# Substitutions in a nanobody designed against the antitoxin HicB

A tryptophan on a β-strand is the most distinctive residue of the site studied here on the antitoxin HicB from Cytophagales. Nearby, a helical surface offers glutamates, a methionine and several small side chains. The binder is a 126-residue nanobody (VHH), and the target sequence may represent a single domain of HicB.

Target sequence: MQQATYRVLLRREPEGLYTAMVPSIPGCVTWGETIEEAIAMAREAAEGCLEVYAEKGISIMDDSETFEYSIYLPSTHLTNQAA

Starting nanobody: QVQLQESGGGLVQAGGSLRLSCAASGSIRRIYIMGWYRQAPGKEREFVAGINSNGSAKYADSVKGRFTISRDNAKNTVYLQMNSLKPEDTAVYYCAVFLPGVVRSPELPPEDAAYWGQGTQVTVSS

Predicted complex (target, then binder):
Amino acid sequence: MQQATYRVLLRREPEGLYTAMVPSIPGCVTWGETIEEAIAMAREAAEGCLEVYAEKGISIMDDSETFEYSIYLPSTHLTNQAA
Amino acid sequence: QVQLQESGGGLVQAGGSLRLSCAASGSIRRIYIMGWYRQAPGKEREFVAGINSNGSAKYADSVKGRFTISRDNAKNTVYLQMNSLKPEDTAVYYCAVFLPGVVRSPELPPEDAAYWGQGTQVTVSS
């Protein structure tokens, strides 16, 4: 009846792959050659990770109470500056 | 609970080719990512190539274009085709398996691997 919700973060890599991460599930990182593949791989990884944590008795919170905010940092701390 | 057995190493002349295999056996529930690493004497074990369950591969810069990783999910076996070998490729090559819940970084650092093989020696003579 209830569904858990998990964010998937995608990053396009210089080589053209997409890294997918599920931040609320520790150890849940994968990749795909397209956005669609990366999302599919993230779902597979999340399902597998949650099975492992359940076997270990580790409770994982979903993203139903997650809020997102971006922060901006001065470029004086970085060697590579974004535009 | 999972045993990994590498094979295919040996002595080869520079410019030559070798094909490594690694078969996983034992109590295998789900193999998520398989990879190849190598360790030369006096150096740290380094990533060579990795392959996800869908067959998408990633490579260390030093081997791109020369090495090809592939897998046979039905046999739980991963392969590394090594072409255009150089003396600096000389190392013990290790197979690694990653399970769900252990991959903390897309770079696949060796400490995230769940199981390792015993290694196979590759020696490239000049």

Every structure here is computed, and each verdict on binding comes from a prediction about the interface, not from a measurement. Numbering runs sequentially along each chain and follows no antibody scheme.

In the starting model, the tryptophan, target W31, is surrounded by binder I33 of CDR1, N52 and K58 of CDR2, and L108 of CDR3. Binder Y32 hydrogen-bonds to target T30, while binder S53 and N54 hydrogen-bond to the helical glutamates E44 and E37, respectively. Each trial alters the nanobody of the running best, initially the starting design, and is compared with it.

## Trial 1: P106S and L108A

With P106S and L108A in CDR3, predicted binding is much weaker. Binder P106 originally packs against target T19 and V29, and L108 against target W31. The variant has no reliable pose, so its contacts are unknown. Losing nonpolar surface and the rigidity of proline together may loosen the loop, and the pair is not kept.

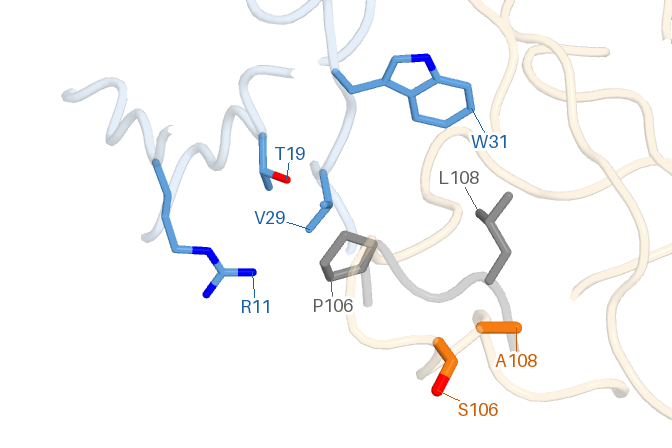
P106S and L108A, superimposed on the earlier pose, are shown near target T19, V29 and W31, with old side chains in gray, new ones in orange and target residues in blue. Each close-up shows one of several predicted models, with close polar atoms joined by dashes; the discussion ignores those that don't recur across predictions.

## Trial 2: P100G and P106Y

The CDR3 pair P100G and P106Y is predicted to be deleterious. In the starting design, binder P100 rests on target G48 and C49 in the helix, and P106 on target T19 and V29. The model cannot place the variant with confidence. Removing both prolines may leave the loop too flexible, although the bulk of tyrosine could also contribute.

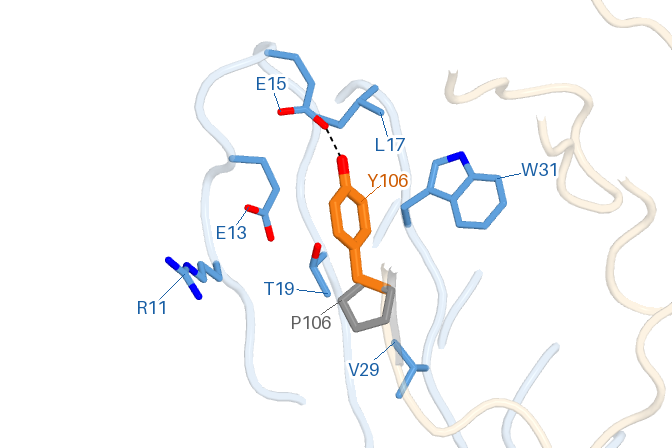
P106Y is shown with target residues including L17, T19, V29 and W31.

## Trial 3: Y32H

Predicted affinity is higher with Y32H in CDR1. The tyrosine hydrogen-bonds to target T30 and packs against A45. Histidine retains those contacts, adds a hydrogen bond to target E44, and packs against M41 and E44. Binder V103 also gains a backbone hydrogen bond to target V29.

The smaller ring, with a nitrogen on either side, seems well suited to linking the strand's threonine with the helix's glutamate. The Y32H variant becomes the running best.

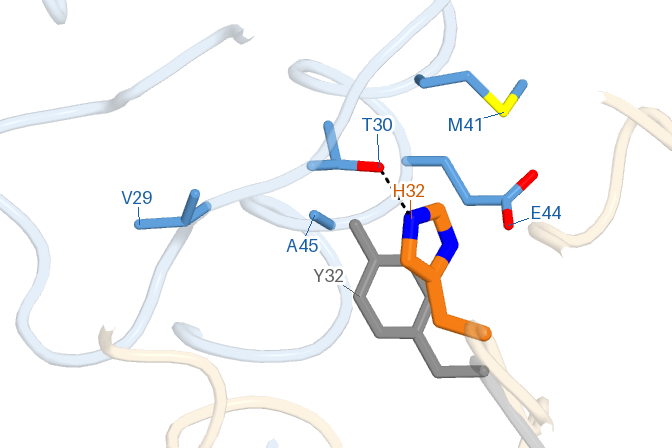
Y32H is shown among target V29, T30, M41, E44 and A45.

## Trial 4: I33V and P100T

Combining I33V in CDR1 with P100T in CDR3 makes predicted binding much weaker. In the running best, binder I33 lies against target W31, and P100 against target G48, C49 and V52. No dependable pose emerges for the variant. Valine may fall short of the tryptophan, and threonine puts a hydroxyl on a largely nonpolar patch, but the two effects cannot be separated.

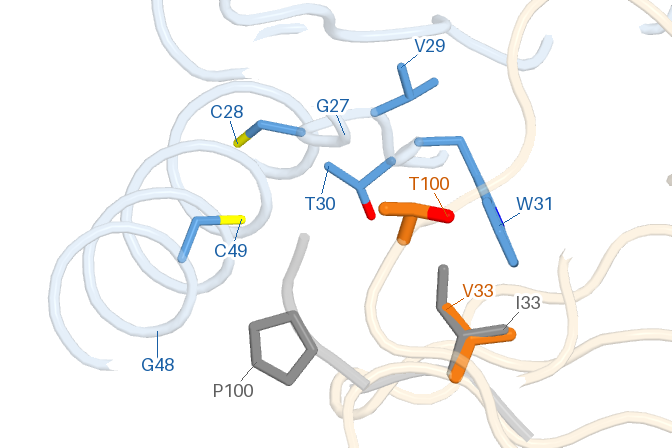
I33V and P100T, overlaid on the earlier pose, are shown with target residues including W31, G48 and C49.

## Trial 5: A57L

A57L in CDR2 is predicted to be deleterious. The alanine only grazes target L17, W31 and E33, whereas the leucine variant forms backbone hydrogen bonds from this position to W31 and E33. Elsewhere, binder R29 loses its salt bridge to target E55, and binder H32 loses both its hydrogen bond and its packing with target E44. The larger side chain may shift the nanobody toward the strand at the expense of the helix, and alanine is retained.

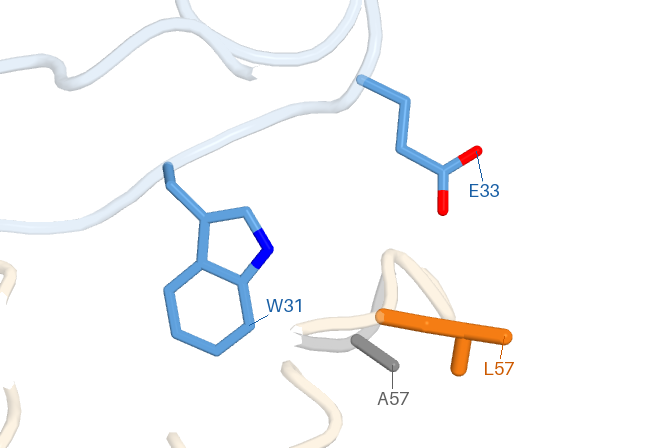
A57L is shown beside target W31 and E33.

## Trial 6: H32Y and A114D

Predicted affinity is much lower when H32Y in CDR1 is paired with A114D in CDR3. The reversion removes the histidine that links target T30 and E44, while binder A114 has no stable target contact to lose. The variant's pose is unreliable. Because the starting design does adopt a pose with Y32, the aspartate probably adds a penalty of its own, perhaps by disturbing CDR3 or bringing negative charge toward an acidic target.

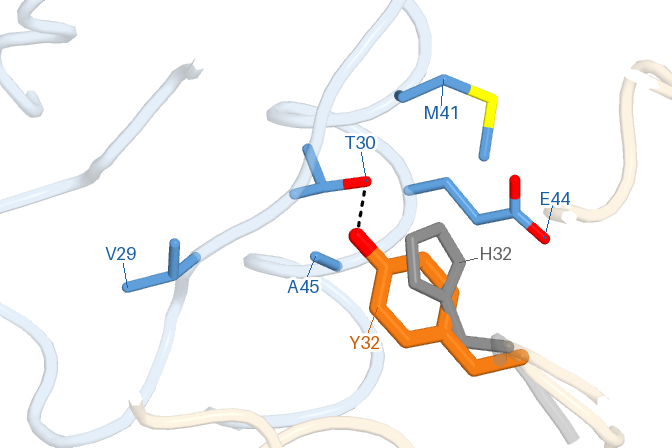
H32Y is shown with target V29, T30, M41, E44 and A45.

## Trial 7: R104I and S105L

R104I and S105L, adjacent in CDR3, are predicted to be strongly deleterious. Binder R104 makes only marginal contact with target G27 and V29, and S105 with V29. With both replaced, the complex has no well-defined pose. The original contacts are too slight to explain this, although two nonpolar side chains in a probably exposed segment could alter the loop's shape.

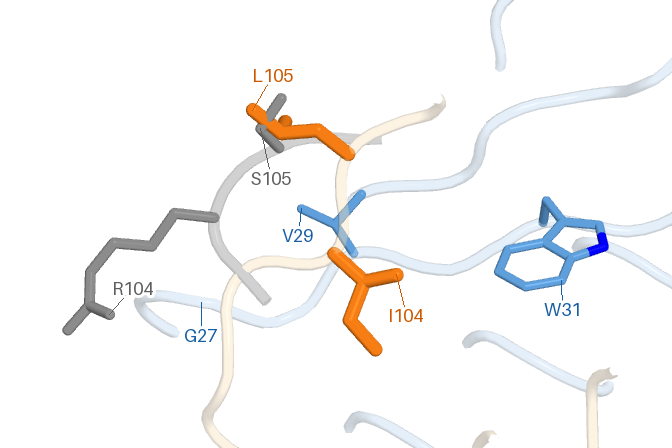
R104I and S105L are shown near target G27, V29 and W31.

## Trial 8: S56R

On its own, S56R in CDR2 gives weaker predicted binding. The serine hydrogen-bonds to target W31, including through the backbone, and packs against E33. Arginine might seem a good partner for target E33 and E37, yet the variant cannot be docked with confidence. A position this close to the target strand may lack room for a long side chain.

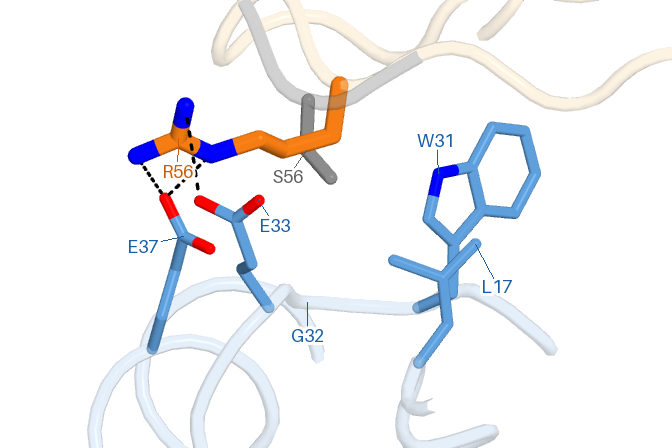
S56R is shown with target L17, W31, G32, E33 and E37.

## Trial 9: N52T and L108I

Predicted affinity is lower with N52T in CDR2 and L108I in CDR3. Binder N52 hydrogen-bonds to the backbone of target W31 and packs against W31 and M41, but threonine keeps only the W31 packing. Isoleucine at 108 loses the leucine's contact with W31, and binder P106 comes away from target T19 and V29. Both substitutions look conservative, yet each introduces branching next to the backbone and may shorten the side chain's useful reach. Neither is carried forward.

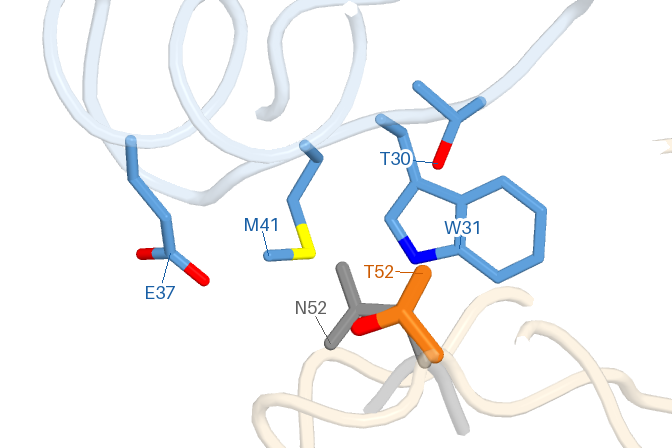
N52T is shown with target T30, W31, E37 and M41.

## Trial 10: V103F

V103F in CDR3 weakens predicted binding. The valine packs against target V29, and its backbone hydrogen-bonds to the backbones of target G27 and V29. Phenylalanine preserves the packing but loses this pairing, and a new hydrogen bond between binder N52 and target E37 apparently does not compensate. The ring may hold the loop too far from the target's main chain.

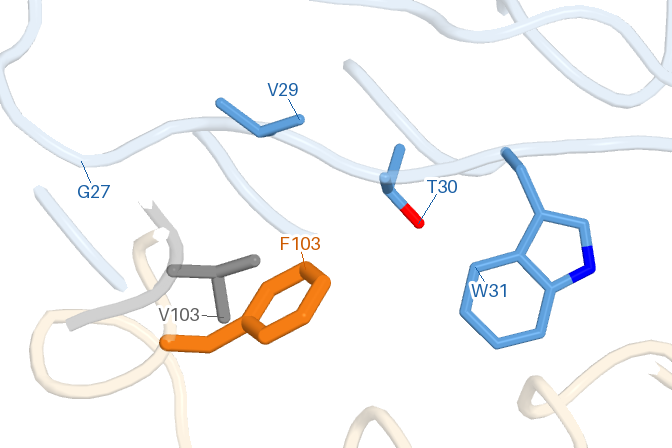
V103F is shown with target G27, V29, T30 and W31.

## Trial 11: G50E and S56G

Together, G50E and S56G in CDR2 are predicted to be beneficial. Glycine at 50 scarcely reaches target W31, whereas glutamate hydrogen-bonds to it, presumably at the indole NH. Glycine at 56 gives up the serine's hydrogen bonds and only brushes target W31, E33 and E37.

The surrounding interface also rearranges. Binder N52 gains a hydrogen bond to target E37, the backbone of binder A57 gains one to target E33, and binder P100 moves from target G48 to E44. Binder R29 loses its salt bridge to target E55, and binder N54 its packing on target M41. The glutamate may anchor the tryptophan while the glycine lets CDR2 settle, but neither is tested alone. Both enter the running best.

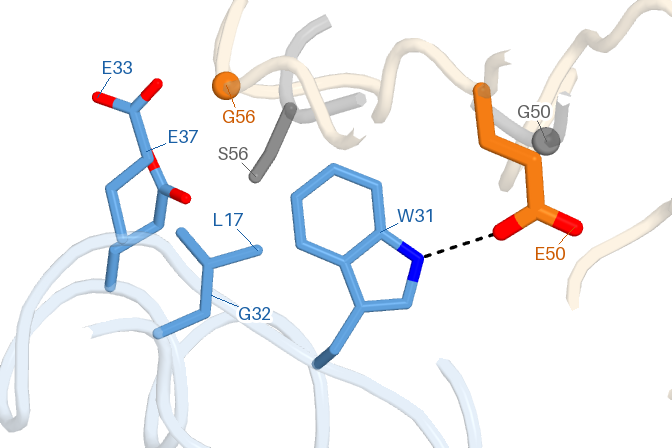
G50E and S56G are shown with target L17, W31, G32, E33 and E37.

## Trial 12: K58L

With K58L in CDR2, predicted affinity is much lower. Leucine packs against target L17 and W31 just as lysine does, but neighboring binder A57 loses its backbone hydrogen bond to target E33. That loss seems small for so large an effect. The lysine's charge may also matter, since target E15 and the new binder E50 lie in the same region.

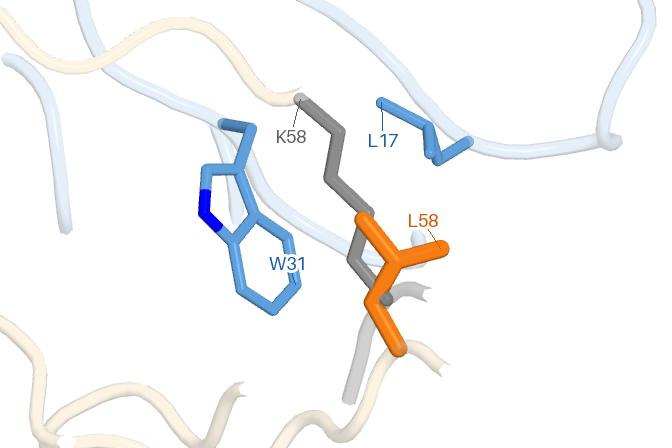
K58L is shown against target L17 and W31.

## Trial 13: R30K and I33F

The CDR1 substitutions R30K and I33F lead to weaker predicted binding. Lysine at 30 keeps the arginine's packing on target E44 and adds a salt bridge to it, and binder V103 gains contact with target C49. Phenylalanine at 33, however, loses the isoleucine's packing on target W31 and finds no stable replacement. That loss may outweigh the gains, though the pairing prevents a firm assignment.

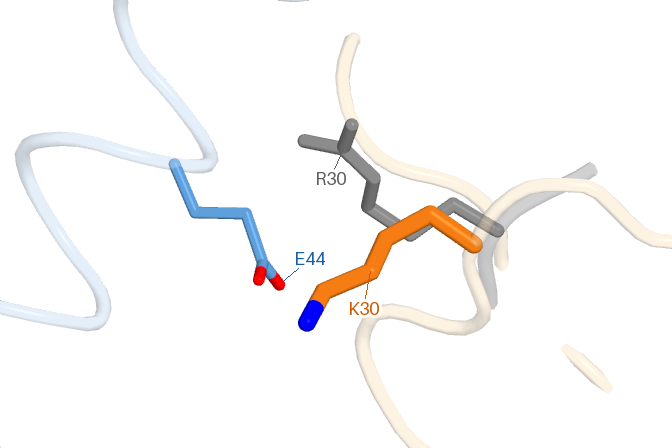
R30K is shown next to target E44.

## Trial 14: K58F

K58F in CDR2 is predicted to be strongly deleterious. The ring maintains the lysine's packing on target L17 and W31 and extends it to E15, but the backbone hydrogen bond from binder A57 to target E33 again disappears. Both an aliphatic and an aromatic replacement thus fare poorly despite preserved packing. This suggests that lysine supplies charge or flexibility that nonpolar surface cannot replace.

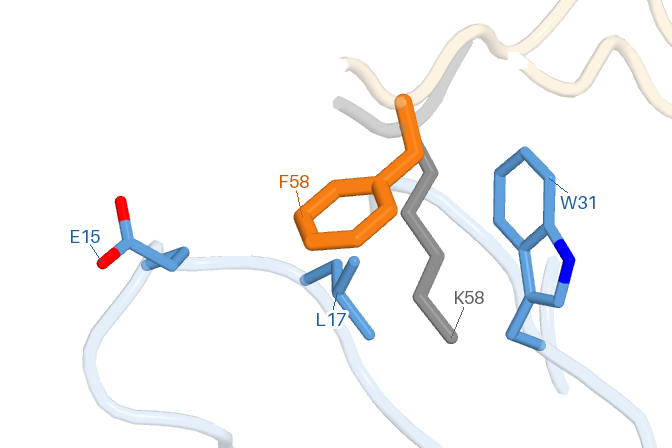
K58F is shown with target E15, L17 and W31.

## Trial 15: L108F

L108F in CDR3 is predicted to be neutral. In the model of the running best, the leucine has left target W31 and makes only glancing contact with target Y53. Phenylalanine does the same, so its extra surface appears to go unused, and leucine is retained.

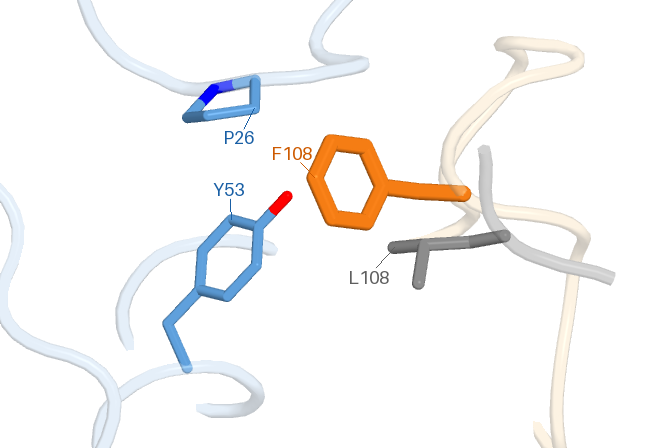
L108F is shown near target P26 and Y53.

## Trial 16: N54K and V102A

Predicted binding is stronger with N54K in CDR2 and V102A in CDR3. Binder N54 hydrogen-bonds to and packs against target E37. Lysine gives up that bond but packs against both E37 and M41. Its long chain plausibly suits the methionine and its charge the acidic helix, although no salt bridge is modelled. Position 102 stays at the fringe of target G27 and C49 with either side chain. The clearer contact change is at 54, but the gain belongs to the pair, and both join the running best.

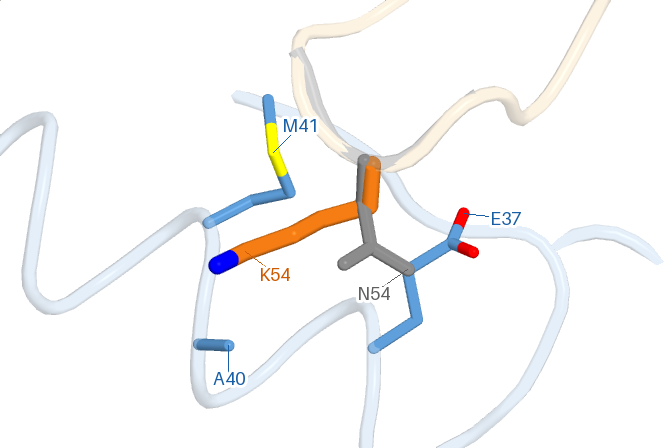
N54K is shown with target E37, A40 and M41.

## Trial 17: I33H and R104Y

Introducing I33H in CDR1 and R104Y in CDR3 lowers predicted affinity. Histidine packs against target W31, as isoleucine does. Binder R104 now forms a hydrogen bond between its backbone and that of target G27, which tyrosine loses, leaving only light contact with G27 and V29. Binder R29 gains a salt bridge to target E51. The lost backbone bond or the more polar ring beside W31 could account for the decline, and the running best stands.

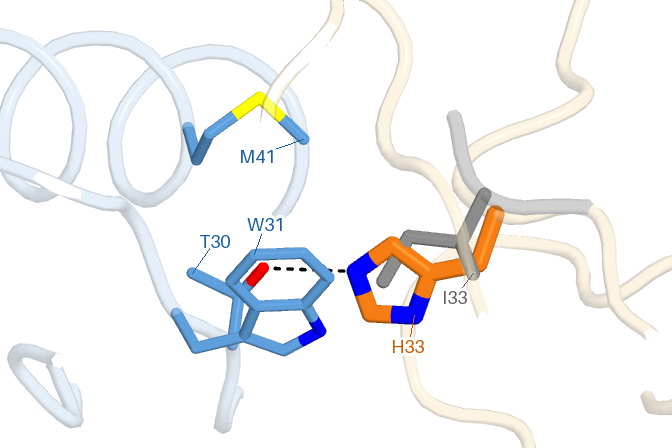
I33H is shown with target T30, W31 and M41.

## The final design

The best design overall comes from trial 16 and carries Y32H, G50E, N54K, S56G and V102A. Its predicted binding is much stronger than that of the starting design, although the modelled interface is only moderately confident.

Final nanobody: QVQLQESGGGLVQAGGSLRLSCAASGSIRRIHIMGWYRQAPGKEREFVAEINSKGGAKYADSVKGRFTISRDNAKNTVYLQMNSLKPEDTAVYYCAVFLPGAVRSPELPPEDAAYWGQGTQVTVSS

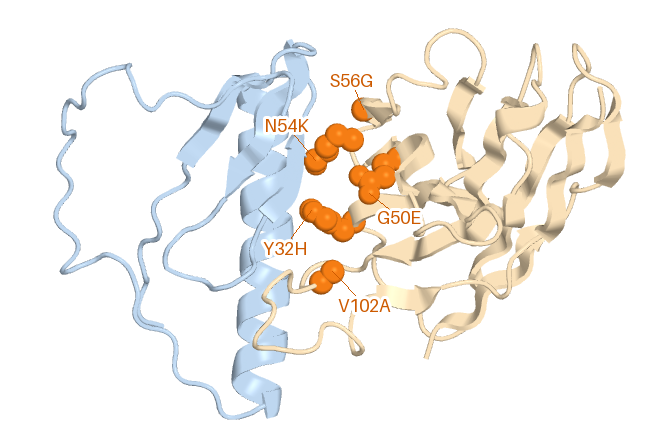
The final complex is shown with the target in pale blue, the binder in pale orange, and side chains that differ from the start as orange spheres.

## What the predictions favor against HicB

The predictions favor a binder that encloses target W31 with both packing and hydrogen bonds. Binder I33 provides compact nonpolar surface, E50 a hydrogen-bond acceptor, and N52 an amide that reaches the W31 backbone and target E37. A small residue at 56 and alanine at 57 appear to keep CDR2 close to the strand. Lysine at 58, against target L17 and W31, is clearly preferred to leucine or phenylalanine.

On the acidic helix, the models favor hydrogen-bond donors and basic residues. Histidine at binder position 32 has the most direct support, linking target T30 and E44. Binder R30 forms a salt bridge with E44, S53 hydrogen-bonds to it, and K54 covers target E37 and M41.

CDR3 completes the final model, with P100 on target E44, V103 on Y53, L108 on Y53 and I58, D112 paired with K56, and the R104 backbone bonded to G27. These contacts shift between models, so loop shape may matter more than any one of them.

The predictions argue against added bulk at binder positions 56, 57 and 103, and against nonpolar replacements at 58. More tentatively, since these changes appear only in pairs, they disfavor replacing I33, N52, R104 or the prolines at 100 and 106, and placing an acidic residue at 114.